# A nanobody on the helical face of an RNA-binding protein

The surface covered by this nanobody was mostly helical, with hydrophobic side chains interspersed among polar and charged ones. It belonged to an RNA-binding protein from the FCB group of bacteria, possibly a single domain of it.

Target sequence: MRNSERKPEPEQINKILSKIVSSKALKKGIINVRIEDLWKKVMGENVGKYTQKVEYKNSTLYVYLSSSVLRSELSYGTDKIISLLNSEIGENTISKIIFT

Starting nanobody: QVQLQESGGGLVQPGGSLRLSCTASESISSFLFVGWYRQISGKERELVARIMIGSGITDYSDSVKGRFTITRDNTKNTVYLQMNSLKRGDTAVYYCNARGLIGRRPVNIWGQGTQVTVSS

Folding the sequences together gives this model.
């Protein structure tokens, strides 16, 4: 068989987008479209189950959680969560996380 | 009912190494956090190291940074604590702790503990 199966790889797509998205405005638009998927990828399935919504505005990530206990637990590690998210983006895009 | 089984404790000389294991009776991917706490004789239990199961984000107490490493192996339902450059002050009972949520209710599970003794 010619042309063995091709699969879209999220990691390859992210690498291409990082190279193309050099302006702050364009990168911000891409983050808003994919921000919830990024959160779930980074934080894992268990945190994702309790995540109602994720929004990005003005360098701040707003995370809406269905559990006050999870909100309290995650607030403890905010700096590390920011570092991991920015590493996945490839730039220091997020400066603050607010859990609501 | 989830249970945690610690192993790997023992007697070691200063400067030596030990690796603690914490194996869960269910998949550790069900938890949010798994970590190690220790109780030094006459003191309250204190955090040593913690890992967020989904993200792999780690947190260490200042007293063990650079010497201890927490890792996970989801295929074995196990979290490890590699303890290097051990000091007499590391002598304690080490407890595995797992935290998660069932619905909106917190679950906080402790192991029985394993003794680590660092003798001069």
């Amino acid at each position: 068989m010619r042309n063995s199966e091709r699969k879209p790889e999220p990691e390859q797509i992210n690498k291409i987008l990082s190279k193309i998205v050099s302006s702050k405005a364009l990168k911000k638009g891409i983050i808003n479209v994919r921000i919830e998927d990024l959160w779930k990828k980074v934080m894992g399935e268990n945190v994702g189950k309790y995540t109602q919504k994720v929004e990005y505005k003005n360098s701040t990530l707003y995370v809406y959680l269905s559990s006050s206990v999870l909100r309290s637990e995650l607030s403890y590690g905010t700096d590390k969560i920011i570092s991991l998210l920015n590493s996945e983006i490839g730039e220091n895009t997020i400066s603050k996380i607010i859990f609501t | 009912q989830v249970q945690l089984q610690e192993s790997g404790g023992g007697l070691v000389q200063p400067g030596g190494s030990l690796r603690l294991s914490c194996t869960a009776s269910e998949s550790i991917s069900s938890f949010l956090f798994v970590g190690w706490y220790r109780q030094i004789s006459g003191k309250e239990r204190e955090l040593v190291a913690r890992i967020m199961i989904g993200s792999g984000i780690t947190d260490y107490s200042d007293s063990v940074k650079g010497r201890f490493t927490i890792t996970r192996d989801n295929t074995k339902n196990t979290v490890y604590l590699q303890m290097n450059s051990l000091k007499r002050g590391d002598t304690a009972v080490y407890y595995c702790n797992a935290r998660g949520l069932i619905g909106r209710r917190p679950v906080n599970i402790w192991g029985q503990g394993t003794q680590v003794t660092v003798s001069s």

All structures and binding effects described here were computed, and however plausible, none was measured. Numbering runs sequentially along each chain and follows no antibody scheme.

Initially, the binder's CDR1 lay against target N46, V47 and L70. CDR2 covered target M43, L74 and the K80, I81 and L84 patch, while CDR3 reached target Y50 and V69. Binder R50 and R99 formed salt bridges with target E73. Each variant was made from the baseline, the best design up to that point, and compared with it.

## The loops around target N46, M43 and E73

The short version for F31->S/L32->I was that binding was likely worse. In CDR1, the F31 backbone had hydrogen-bonded to target N46, and L32 had rested against target N46, V47 and L70. The variant could not be placed reliably. Losing an aromatic ring or moving the leucine's branch point might have unsettled the loop, but the pair did not separate these possibilities.

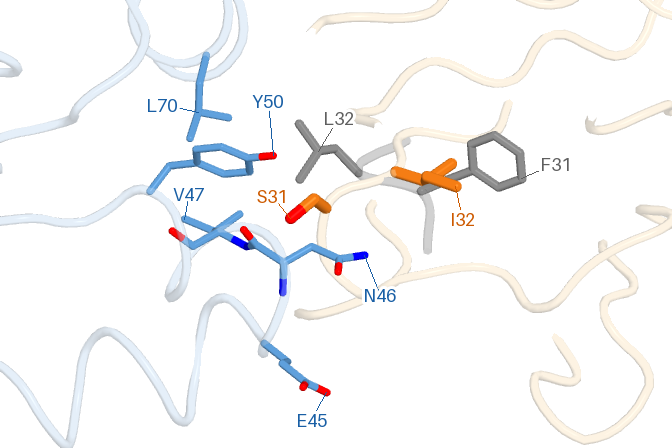
F31->S/L32->I laid onto the baseline pose near target N46, V47 and L70, with old side chains gray, new ones orange and target residues blue. Throughout, dashed lines are the polar contacts of just the one model drawn; the text counts only contacts that most of the models share.

In the presence of S55->Q, predicted binding was diminished. This CDR2 serine had sat against target M43, whereas the glutamine variant had no dependable pose. A longer polar side chain may have been hard to accommodate beside the methionine.

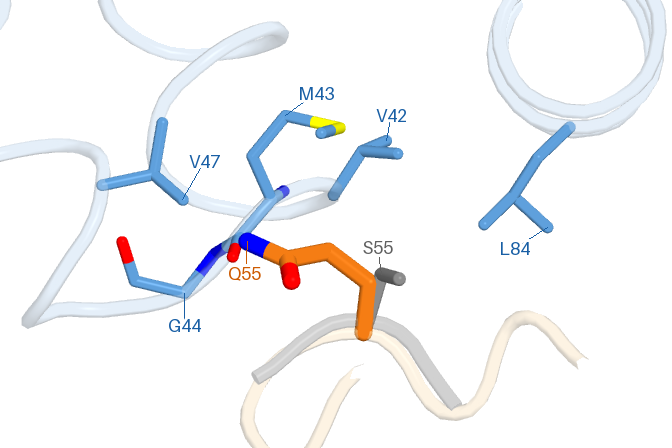
S55->Q laid onto the baseline pose near target V42, M43 and G44.

With R99->D, the nanobody was predicted to bind more loosely. The CDR3 arginine had paired with target E73, and no clear binding arrangement emerged for its replacement. Aspartate would bring a negative charge toward the glutamate, so repulsion was a plausible cause.

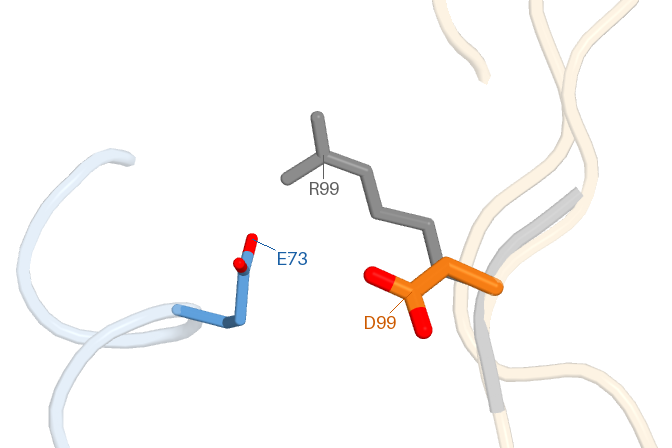
R99->D laid onto the baseline pose beside target E73.

The computed verdict on I57->Y was an impaired binder. In CDR2, I57 had nestled among target K80, I81 and L84. The tyrosine's contacts remained uncertain, but this patch probably suited a compact aliphatic group better than a broad ring with a hydroxyl.

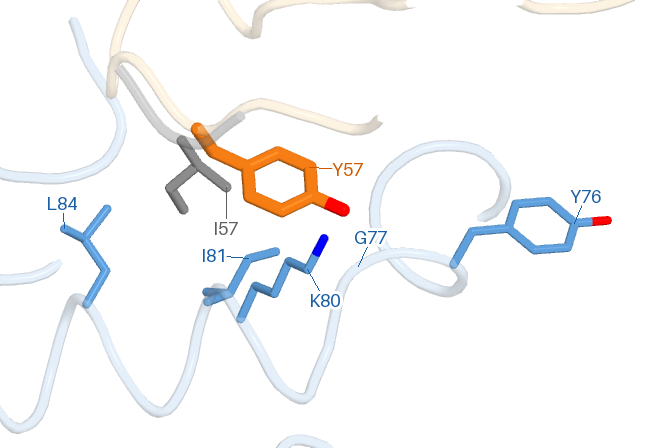
I57->Y with target K80, I81 and L84.

Binding after S29->N/F31->S was predicted to be reduced. Both CDR1 residues had hydrogen-bonded to target N46 through their backbones, and the variant yielded no trustworthy pose. It shared F31->S with the earlier CDR1 pair, which cast suspicion on that edit without isolating it. The starting design remained the baseline.

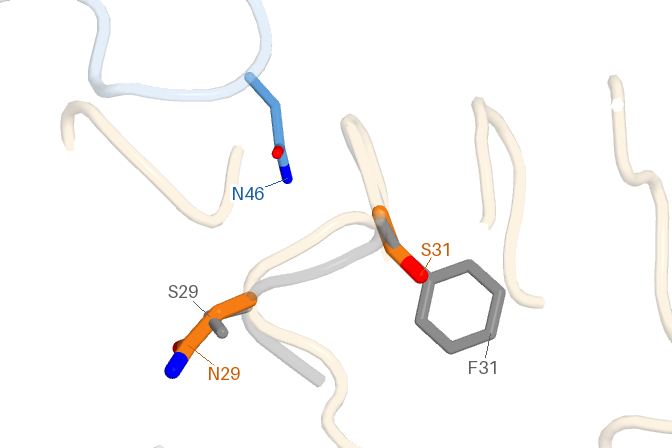
S29->N/F31->S laid onto the baseline pose beside target N46.

## CDR3 against target V69 and Y50

For P106->M, the short answer was likely better binding. The CDR3 proline had touched target V69; methionine kept that contact and also reached target E73. Its longer, flexible side chain presumably covered more of the helix, including the nonpolar stem of the glutamate. This variant became the baseline.

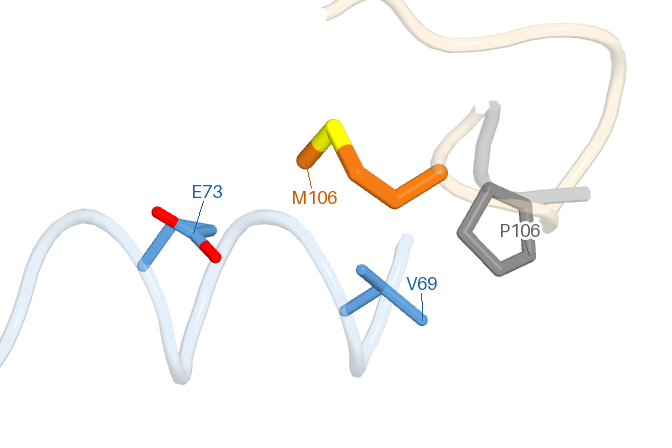
P106->M with target V69 and E73.

With R99->S/L101->V present, predicted binding was greatly enhanced. S99 gave up the salt bridge to target E73 and made no lasting contact. L101 had lain against target Y50, V69 and L70; the smaller valine kept Y50 and L70, and its backbone hydrogen-bonded to target N46. Elsewhere, binder S55 gained contact with target V42, while binder S30 lost its backbone hydrogen bond to target N46 and binder M52 lost touch with target L74.

These shifts suggested that the nanobody had settled a little differently. Neither edit could be credited alone, but the R99 salt bridge was evidently dispensable in this combination. Both edits were carried forward.

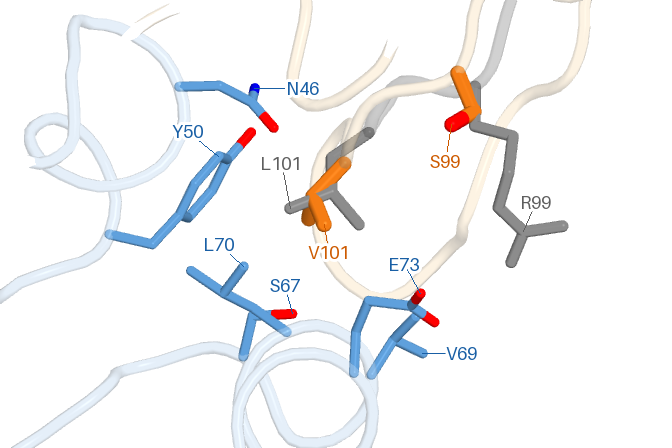
R99->S/L101->V with target N46, Y50, V69, L70 and E73.

As for G103->S, the variant was expected to bind far more loosely. The backbone of this CDR3 glycine had hydrogen-bonded to target Y50, and the serine version could not be positioned with confidence. Serine can make the same backbone bond, so the contacts did not explain the loss.

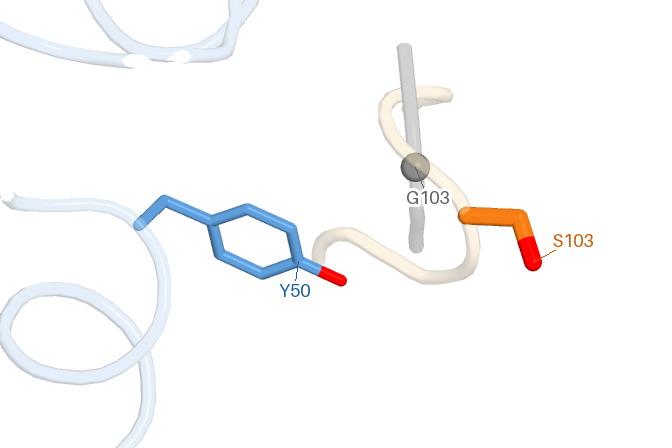
G103->S beside target Y50.

## Around target N46 and M43

The verdict on F31->S alone was a severely impaired binder in the model. Binder F31 by now only grazed target N46, yet replacing it left no reliable pose. The ring may have supported the shape of CDR1, a role that contacts with the target would not reveal. This edit might also have been enough to account for both earlier CDR1 losses.

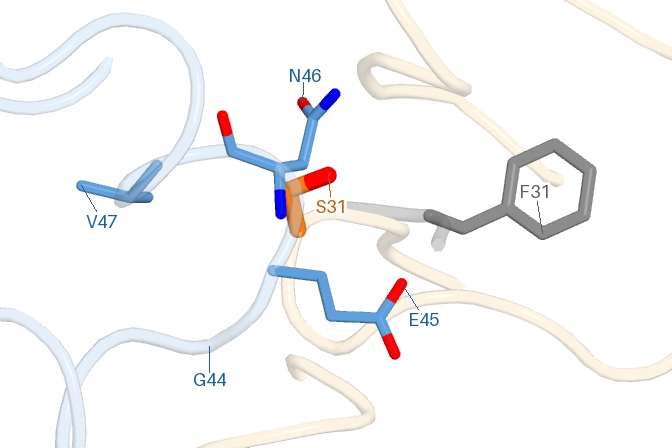
F31->S laid onto the baseline pose near target G44, E45, N46 and V47.

After M52->I/M106->A, computed binding was sharply reduced. M52 in CDR2 had leaned on target M43, and M106 in CDR3 on target V69 and E73. The variant's placement was uncertain. Isoleucine is shorter and branches near the backbone, and alanine has little reach, so either could have left hydrophobic surface uncovered.

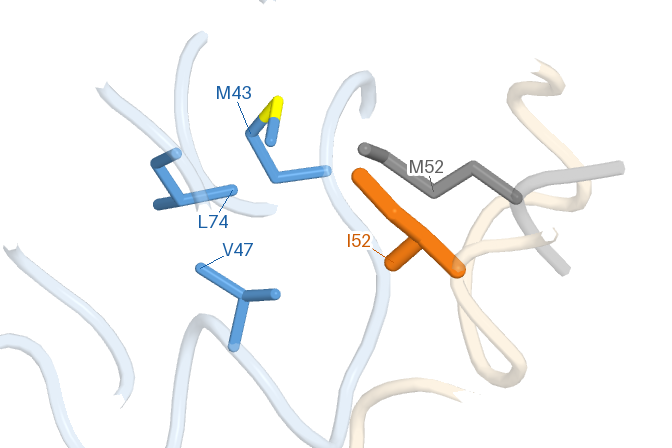
The M52->I edit of M52->I/M106->A, with target M43, V47 and L74.

In short, G100->P likely made binding much worse. This CDR3 glycine had only brushed target N46, and no convincing complex emerged with proline. Proline restricts backbone angles and lacks an amide hydrogen, either of which could have distorted the loop next to binder V101.

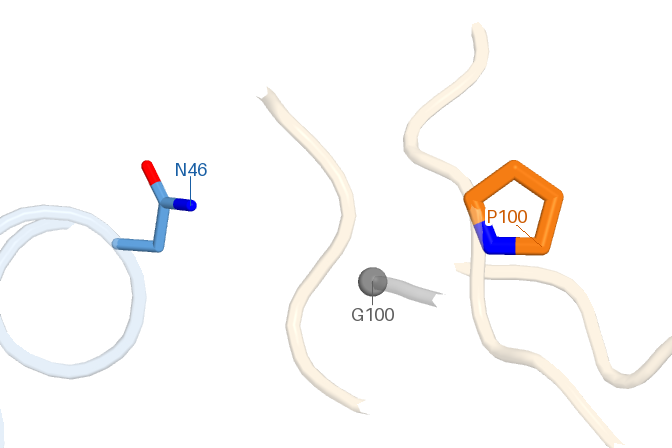
G100->P beside target N46.

## The rim at target Y50, N46 and E45

In the presence of I102->L, predicted binding appeared essentially unaffected. Both isomers made only glancing contact with target Y50 from CDR3, so moving the branch probably had little packing to change. The baseline kept I102.

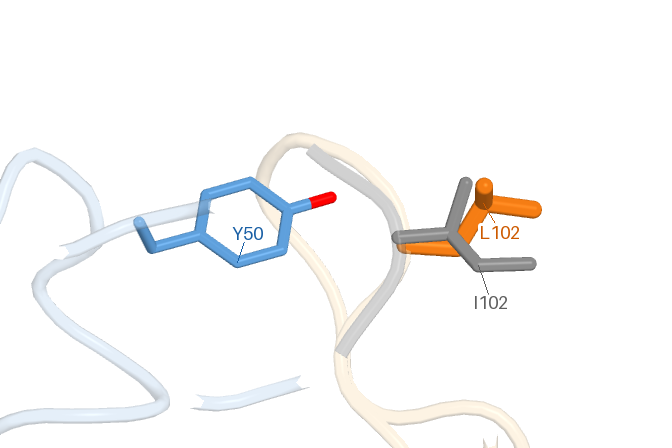
I102->L beside target Y50.

With G100->A, the nanobody was predicted to bind more tightly. Alanine skimmed target N46 just as glycine had, so the contacts did not account for the gain. A methyl group may have steadied CDR3 without the severe constraints of proline. This variant became the baseline.

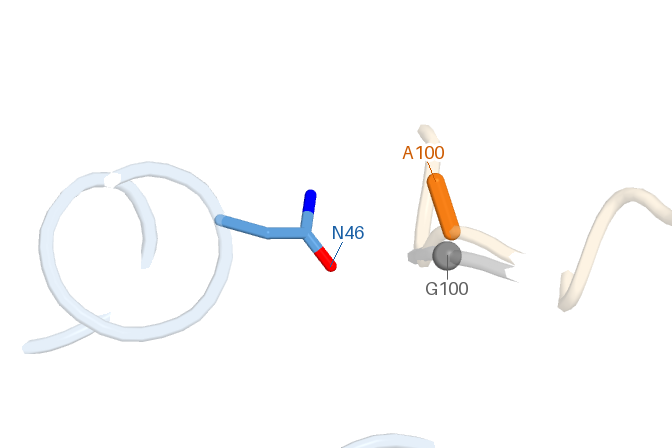
G100->A beside target N46.

The modelled verdict on S29->D was a roughly equivalent binder. In this baseline, S29 of CDR1 hydrogen-bonded to target E45; aspartate instead placed a like charge nearby. That would normally be unfavorable, but water may have screened the charges at this edge of the interface. S29 was retained.

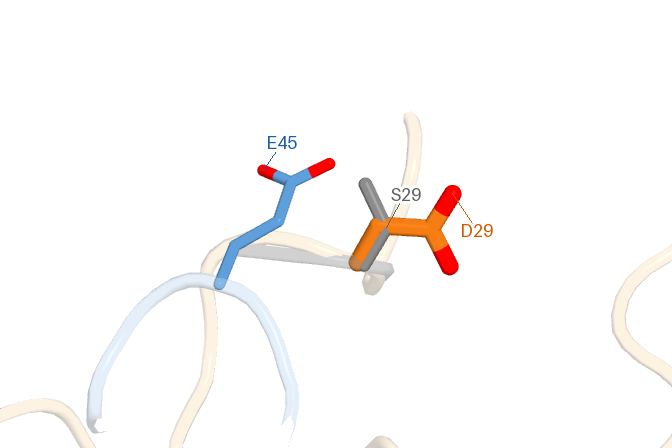
S29->D beside target E45.

Binding after G103->R was predicted to be about unchanged. Arginine preserved the glycine's backbone hydrogen bond to target Y50, and the edit was not kept. The position therefore did not strictly require glycine, and size could not explain the serine result. The baseline had also acquired A100 in between, which prevented a direct comparison.

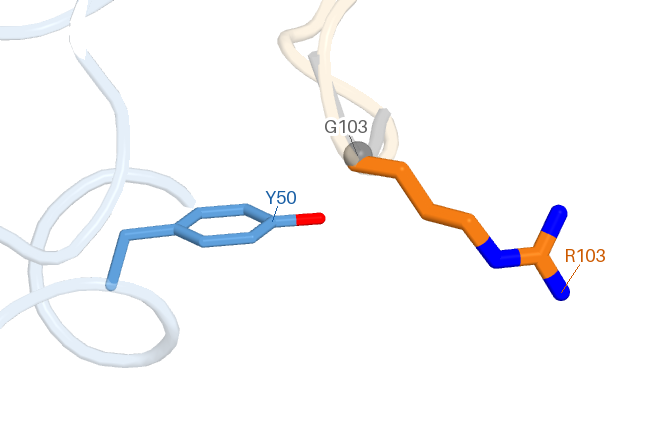
G103->R beside target Y50.

The upshot of F31->Y was likely no real change. Tyrosine, like phenylalanine, was only marginally in contact with target N46. Set against the serine result, this suggested that the aromatic ring mattered and an added hydroxyl did not. The baseline kept F31.

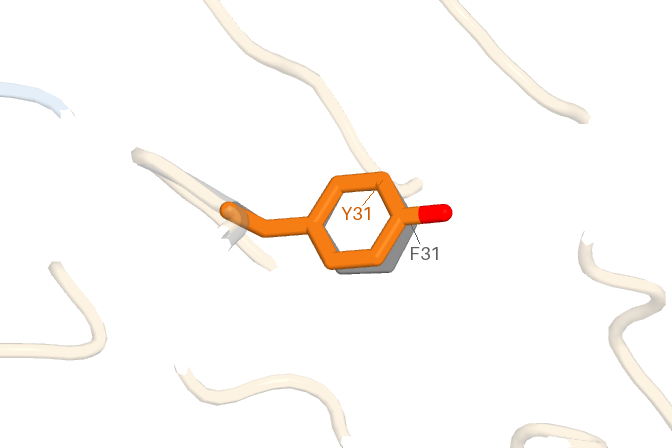
F31->Y, with no target residue close enough to be drawn.

## What this target wants from a binder

The best design carried R99->S/G100->A/L101->V/P106->M, all in CDR3. It had a confidently modelled interface and was predicted to bind far better than the starting nanobody.

Final nanobody: QVQLQESGGGLVQPGGSLRLSCTASESISSFLFVGWYRQISGKERELVARIMIGSGITDYSDSVKGRFTITRDNTKNTVYLQMNSLKRGDTAVYYCNASAVIGRRMVNIWGQGTQVTVSS

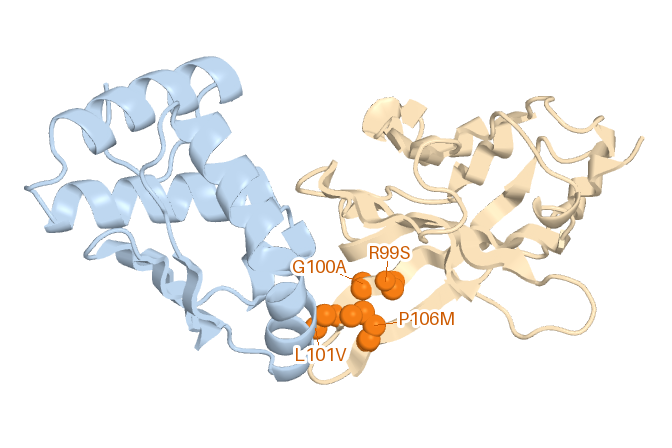
The final complex, with the target pale blue, the binder pale orange and the side chains that differ from the start as orange spheres.

The predictions favored nonpolar cover across the target's helices. Binder L32 and V101 shared target L70, with V101 also against target Y50. Binder M52 met target M43 and L74, and binder I57 fitted the K80, I81 and L84 patch. At target E73, binder R50 supplied a salt bridge and F33 an aromatic contact, though neither was varied. Binder M106 spanned target V69 and E73.

Backbone hydrogen bonds tied binder S55 to target V42, T58 to K80, V101 to N46 and G103 to Y50. Within the binder, the predictions favored an aromatic ring at 31, a small residue at 55, a compact aliphatic one at 57, alanine at 100 and a long nonpolar one at 106. Serine at 99 and valine at 101 were supported as a pair.

Binder positions 29, 102 and 103 tolerated aspartate, leucine and arginine, respectively, without predicted gain. The predictions argued against serine at 31 or 103, glutamine at 55, tyrosine at 57, aspartate at 99, proline at 100, and replacing both interface methionines with shorter side chains.